# Side-chain swaps in a nanobody against a clostridial PTS EIIA protein

The target is a PTS EIIA type-4 domain-containing protein from Clostridia.

Target sequence: MVAFVITGHNHFASGMISAVEMIMGEQKNVGIVDFLPEDDINVLDRKLMESFEKLDTTEGVIIFADLPGGSPFNRSMVMLAENPKFNIHVLSGTNLPLLVEALNARTYTSGVSQMIADLVNISSSTIVYGNKMLEDHMGKE

Starting nanobody (VHH), numbered sequentially rather than by an antibody scheme: EVQLVESGGGLVQTGDSLRLSCAASGSDISRGSMAWFRQAPGKQRELVARVSLLGIKLYADFAKVRFTISRDTAKQTVYLQMSSLRPEDTAVYYCAVASNNEAYWGQGTQVTVSS

Predicted structure:
């Protein structure tokens, strides 16, 4: 299965995996990289590299970063460019539904590129306006 | 242990409709996604459609218009409504459940669409 690394500011990554585990139970082949307030770029790079070295990366890696243009995202893009052997792919704007979808899909989806395309395709469905759901349930479309 | 029971396959004519059903049982499948895959002779197995535990649906391009996936969460059953069937839809259709870091597969049901 494709390796996942979750990374973000402060406890974004550890917070996300804690919620995932409540919903779906323990997940295998997932790395967690928090960019803490005391961390600099060198510490972040080391944490990212340690995750790649510990995970089964034979089917590639998807990095789920919090914010586009933030340090976790930017350093992940550097890791992608400098480490072609891991077959790294980077997504930003990670939310809990996107992670849940990705974790379910990787057990039967072939190829990391198809998985990325599918995740991007469904990304707009991960945000739900609850008032609209109520209107649709009542048949007011 | 997850068990998958598929039904609804058969021989039909071009233009017909067919509804596939898959009932799943086992602990923890309420936290999984359910999907339909198909495999035609000499081809690799391919996704037809999936619906996640969140209700998010994904269709292969060939299925977007003609097929509808649905899930009855209470019965842990997934359906595939196929309409305007074509000879190229002829395949073995497999139900799948992704749960607990694993995928579980049904035995498959044959769908044959004649000219």
């Amino acid at each position: 299965m494709v390796a996942f690394v979750i990374t973000g500011h402060n406890h974004f990554a550890s917070g996300m995996i804690s919620a995932v585990e409540m919903i779906m139970g323990e997940q295998k082949n997932v790395g967690i990289v928090d960019f803490l307030p005391e961390d600099d770029i060198n510490v972040l790079d080391r944490k990212l590299m340690e995750s790649f070295e510990k995970l089964d990366t034979t089917e590639g890696v998807i990095i789920f970063a919090d914010l586009p243009g933030g340090s976790p995202f930017n350093r992940s893009m550097v890791m992608l460019a400098e480490n072609p052997k891991f077959n790294i792919h980077v997504l930003s704007g990670t939310n809990l539904p996107l992670l849940v979808e990705a974790l379910n899909a990787r057990t039967y989806t072939s190829g990391v590129s198809q998985m990325i395309a599918d995740l991007v395709n469904i990304s707009s469905s991960t945000i739900v306006y609850g008032n609209k759901m109520l209107e649709d349930h009542m048949g007011k479309e | 242990e997850v068990q998958l029971v598929e039904s609804g396959g058969g021989l039909v004519q071009t233009g017909d409709s067919l509804r596939l059903s898959c009932a799943a049982s086992g602990s923890d499948i309420s936290r999984g996604s359910m999907a339909w895959f198909r495999q035609a002779p000499g081809k690799q197995r391919e996704l037809v459609a999936r619906v996640s535990l969140l209700g998010i649906k994904l269709y292969a391009d060939f299925a977007k218009v003609r097929f509808t996936i649905s899930r009855d969460t209470a019965k842990q059953t997934v359906y595939l409504q196929m309409s305007s069937l074509r000879p190229e839809d002829t395949a073995v259709y497999y139900c799948a459940v992704a749960s607990n870091n694993e995928a579980y597969w049904g035995q498959g049901t044959q769908v044959t669409v004649s000219s």

Every structure and outcome here reflects how a computational model sees the interface, and none is a laboratory measurement.

## The CDR3 loop

What does the swap E102→Y do in the binder's CDR3?

Prediction: It is expected to make no real difference. Glutamate only grazes target T107, and tyrosine only grazes target K28 and T107, so this position probably contributes little. The starting sequence remains the working design.

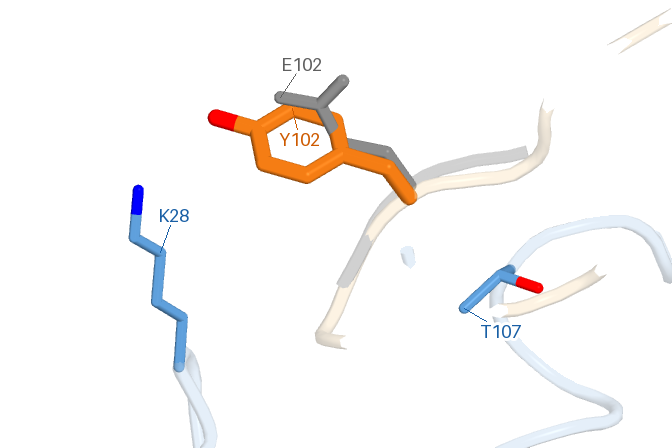
Binder E102→Y beside target K28 and T107, with the old side chain in gray, the new one in orange and target residues in blue. Dashes in these pictures mark polar contacts in a single prediction; the text follows the consensus of the predictions, so the two can differ.

How does the neighboring binder swap N101→P fare?

Prediction: This candidate is expected to hurt badly. Asparagine hydrogen-bonds to the backbone of target E26 and K28 and rests against Q27 and K28 in the same loop. With proline, the binder has no reliable placement. Proline cannot donate hydrogen bonds and restricts the backbone, and either could be responsible.

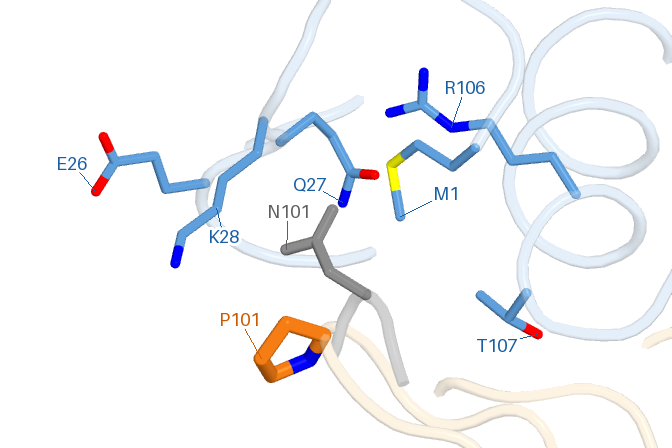
Binder N101→P with target E26, Q27 and K28.

What about N101→A at the same position?

Prediction: Alanine is expected to hurt, though less than proline. The bonds to the target loop vanish, leaving glancing contact with target M1 and T107. Binder A103 also loses target T107 and Y108, and binder W105 loses Y108. The asparagine amide seems to anchor CDR3, and it stays.

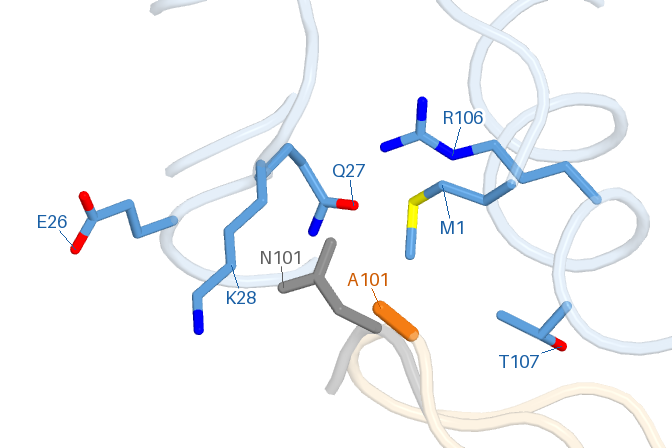
Binder N101→A with target M1, E26, Q27, K28 and T107.

## CDR1, CDR2 and the target's helical face

What follows from S33→D in the binder's CDR1?

Prediction: The swap is expected to help. Serine lies against target N104 and hydrogen-bonds to target Y108, whereas aspartate touches and hydrogen-bonds to both. The backbone of binder R31 also gains a bond to N104. A carboxylate can accept bonds from both an amide and a phenol, which may outweigh the contacts that binder A35, R50 and A103 lose with Y108. D33 joins the working design.

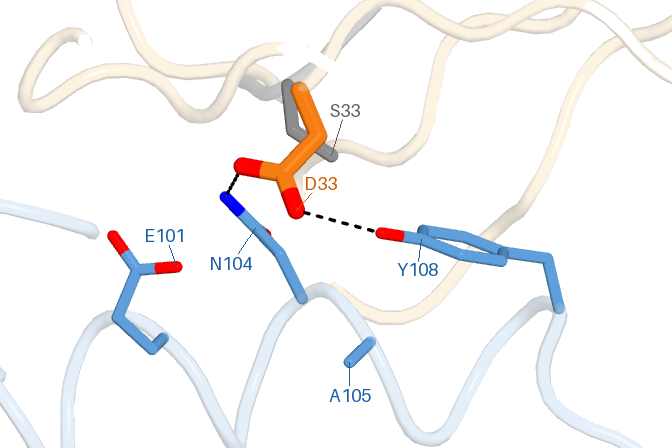
Binder S33→D with target E101, N104, A105 and Y108.

How does the binder respond to R50→H in CDR2?

Prediction: Histidine is expected to hurt severely. In the working design, arginine forms a salt bridge with target E101, while the candidate finds no convincing docking arrangement. Histidine is shorter and mostly uncharged, so it probably cannot maintain that pairing. R50 is kept.

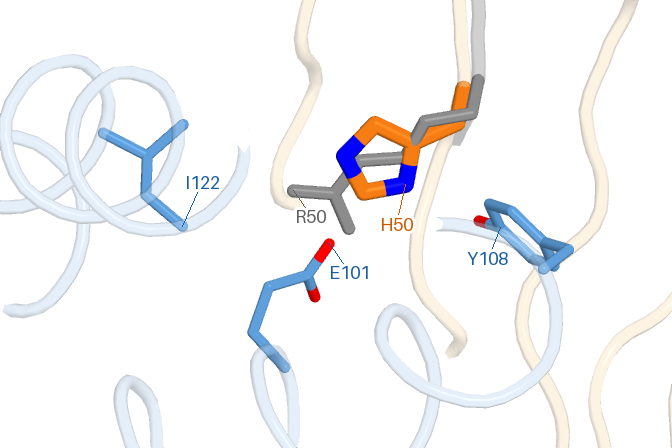
Binder R50→H with target E101, Y108 and I122.

Back in the binder's CDR1, what does D33→Y do?

Prediction: It is expected to hurt a great deal. Aspartate bonds to target N104 and Y108, but with tyrosine the complex cannot be modelled confidently. Serine and aspartate both fit here, suggesting room for a small polar group and too little for an aromatic ring. D33 stays.

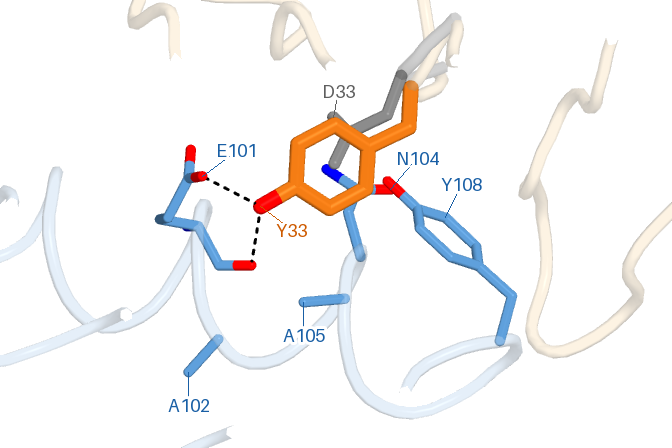
Binder D33→Y with target E101, N104, A105 and Y108.

What is the effect of L54→N in the binder's CDR2?

Prediction: This swap is expected to hurt greatly. Leucine sits against target P97 and V100, where asparagine makes no lasting contact. Binder R50 and A103 regain target Y108, but the hydrogen bonds from binder D33 to Y108 and from the binder R31 backbone to target N104 disappear. A polar amide is probably a poor match for this nonpolar patch, and leucine remains.

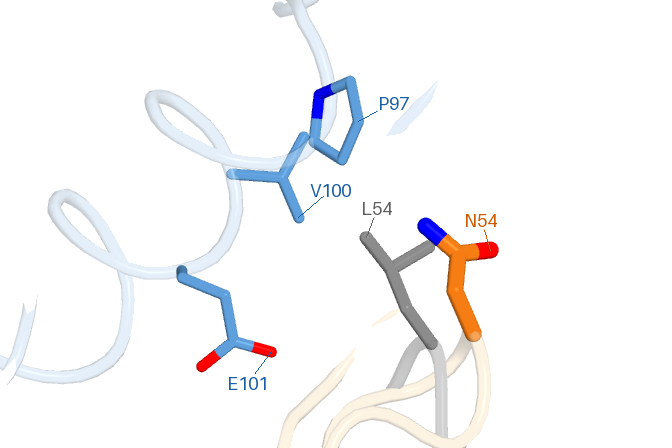
Binder L54→N with target P97, V100 and E101.

How does R31→M play out in the binder's CDR1?

Prediction: Methionine is expected to hurt badly. It preserves arginine's contact with target I23 but loses the hydrogen bonds to the backbone of target M22 and I23, along with the backbone bond to target N104. Binder L54 and L58 also lose target V100 and N121, respectively. Position 31 appears to need a donor for backbone carbonyls, which methionine lacks. The candidate is dropped.

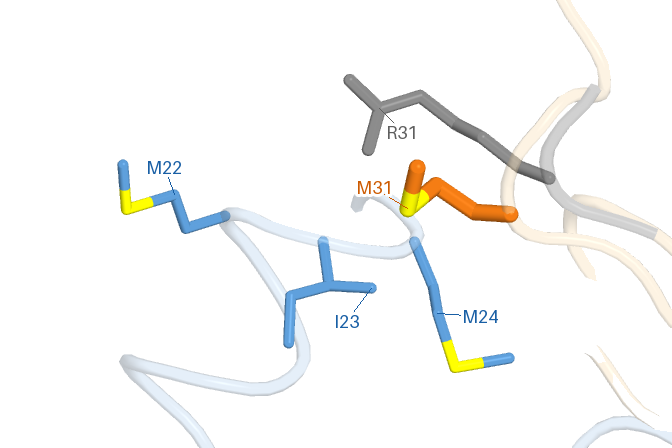
Binder R31→M with target M22, I23 and M24.

## Across the CDR loops

What happens when binder L54→N in CDR2 is combined with N101→K in CDR3?

Prediction: Together they are expected to hurt severely. The old residues engage target P97 and V100 and the target's E26–K28 loop, while the new pair leaves the binder's position uncertain. L54→N is already very damaging alone, so lysine's own effect cannot be judged. Neither swap is kept.

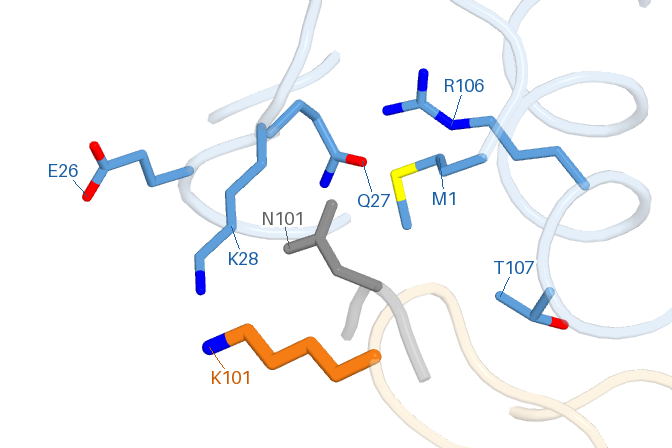
Binder N101→K with target E26, Q27 and K28.

What does A103→V do in the binder's CDR3?

Prediction: Valine is expected to hurt greatly. Alanine nestles against target T107, and the valine candidate yields no dependable model of the complex. The space may hold a methyl group but not a branched side chain. Alanine stays.

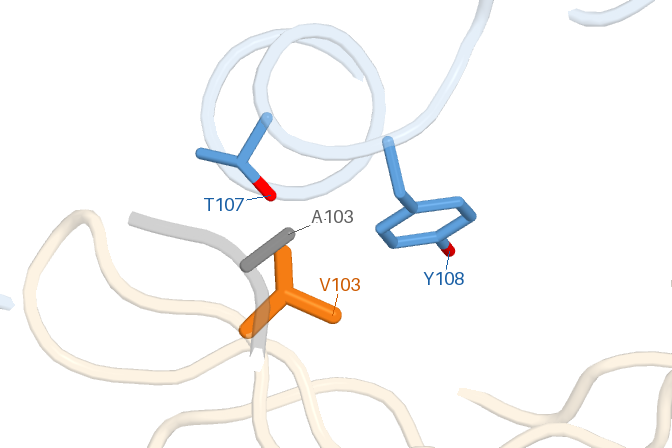
Binder A103→V with target T107 and Y108.

How do binder L53→D in CDR2 and E102→I in CDR3 fare together?

Prediction: The pair is expected to hurt badly. Beforehand, leucine contacts target V100 and glutamate brushes target T107. Afterward, no trustworthy arrangement emerges. Placing a charge beside nonpolar V100 is a plausible cause, but neither swap is tested alone. Both are discarded.

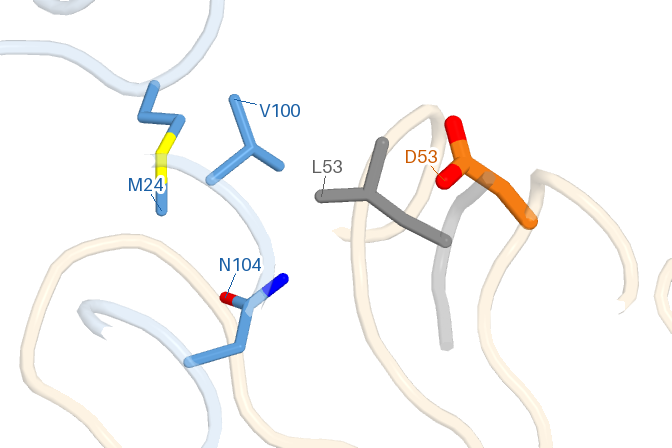
Binder L53→D with target M24, V100 and N104.

What comes of R31→K in the binder's CDR1?

Prediction: Lysine is expected to help. It retains the hydrogen bond to the backbone of target I23, and its own backbone still bonds to target N104. It gives up arginine's bond to target M22 and its packing against I23. Elsewhere, binder R50 regains target Y108, while binder I56 and L58 lose target T126 and I122, respectively.

Set beside methionine, this supports the need for a positively charged donor, although the contacts do not explain why lysine surpasses arginine. K31 enters the working design.

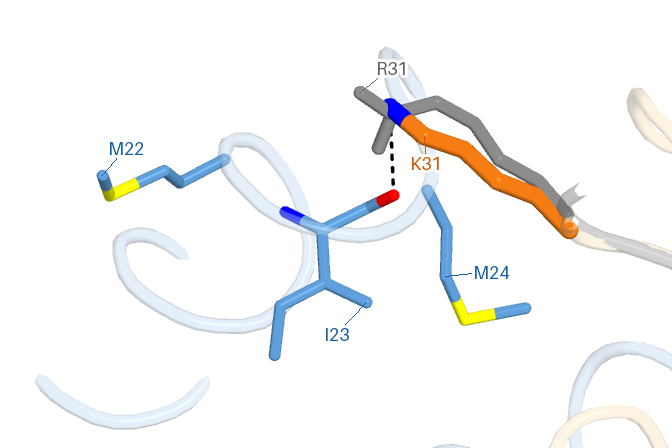
Binder R31→K with target M22, I23 and M24.

How does A103→N affect the binder's CDR3?

Prediction: It is expected to hurt severely. Where alanine touches target T107, asparagine leaves the binder without a credible placement. Polar asparagine and nonpolar valine fare alike, which points to size as the likely limit. A103 is retained.

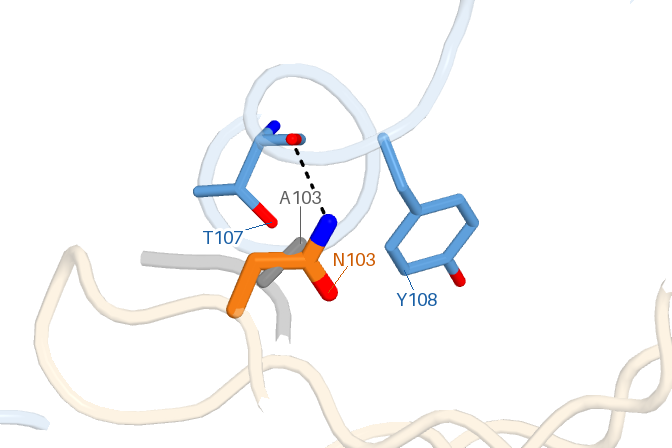
Binder A103→N with target T107 and Y108.

And A98→N, earlier in the same binder loop?

Prediction: This candidate is expected to hurt a great deal. Alanine rests against target N104 and Y108. Asparagine hydrogen-bonds to target T107 and the N104 backbone, and touches T107 and Y108. However, binder N101 loses its bond and packing with target K28, and binder D33 ends up near the similarly negative target E101. The larger residue may shift the interface at a cost that its new bonds cannot repay. A98 stays.

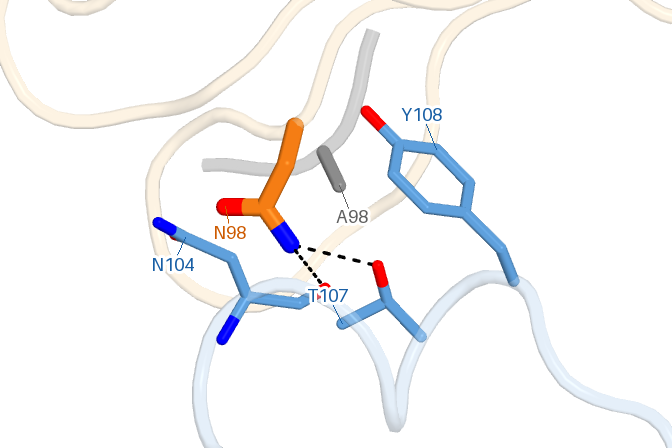
Binder A98→N with target N104, T107 and Y108.

What results from binder M34→V in CDR1 together with L53→M in CDR2?

Prediction: The combination is expected to help. Position 34 has no persistent target contact with either residue, and methionine at 53 meets target V100 just as leucine does. Binder R50 loses target Y108, and binder A98 loses target N104. These contacts do not account for the gain, and neither swap can be credited separately. Both are carried forward.

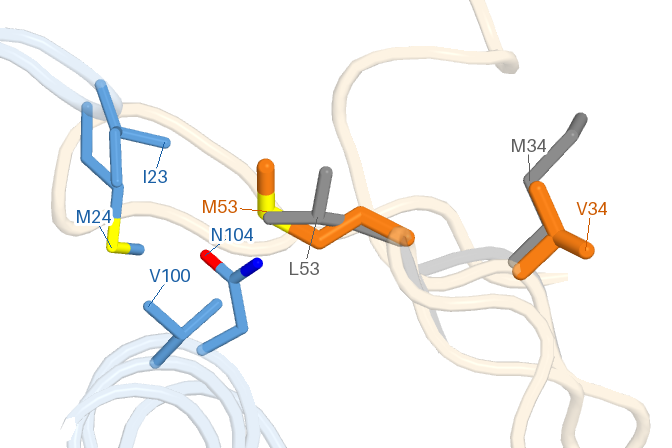
Binder L53→M and M34→V with target I23, M24, V100 and N104.

## The whole interface

The best design carries R31→K, S33→D, M34→V and L53→M. Together these swaps are expected to help greatly relative to the start, and the interface is modelled with confidence.

Final sequence: EVQLVESGGGLVQTGDSLRLSCAASGSDISKGDVAWFRQAPGKQRELVARVSMLGIKLYADFAKVRFTISRDTAKQTVYLQMSSLRPEDTAVYYCAVASNNEAYWGQGTQVTVSS

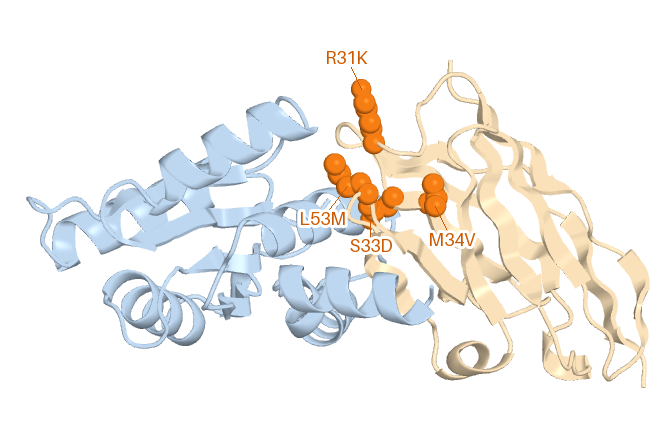
The final complex, with the target in pale blue, the binder in pale orange and side chains that differ from the start as orange spheres.

Around target N104, T107 and Y108, the predictions favor a compact hydrogen-bond acceptor at binder position 33, with aspartate the best of those tried. They also favor alanine at binder 98 and 103, while framework F37 and W105 supply aromatic contacts to target Y108.

Along the target's exposed backbone, the preferred partners are hydrogen-bond donors: binder K31 for target I23, and binder N101 for target E26 and K28.

In CDR2, the modelled interface pairs binder R50 and S52 with target E101, and sets nonpolar binder residues 53 and 54 against the target's P97 and V100 patch. Binder I56 and L58 extend the contact toward target D118, N121, I122 and S125, though no swap tests them.

The predictions argue against enlarging binder 98 or 103, putting a bulky ring at 33, making 54 polar, exchanging R50 for histidine, or removing the donors at 31 and 101. They favor added hydrogen bonds only where the existing anchors stay in place.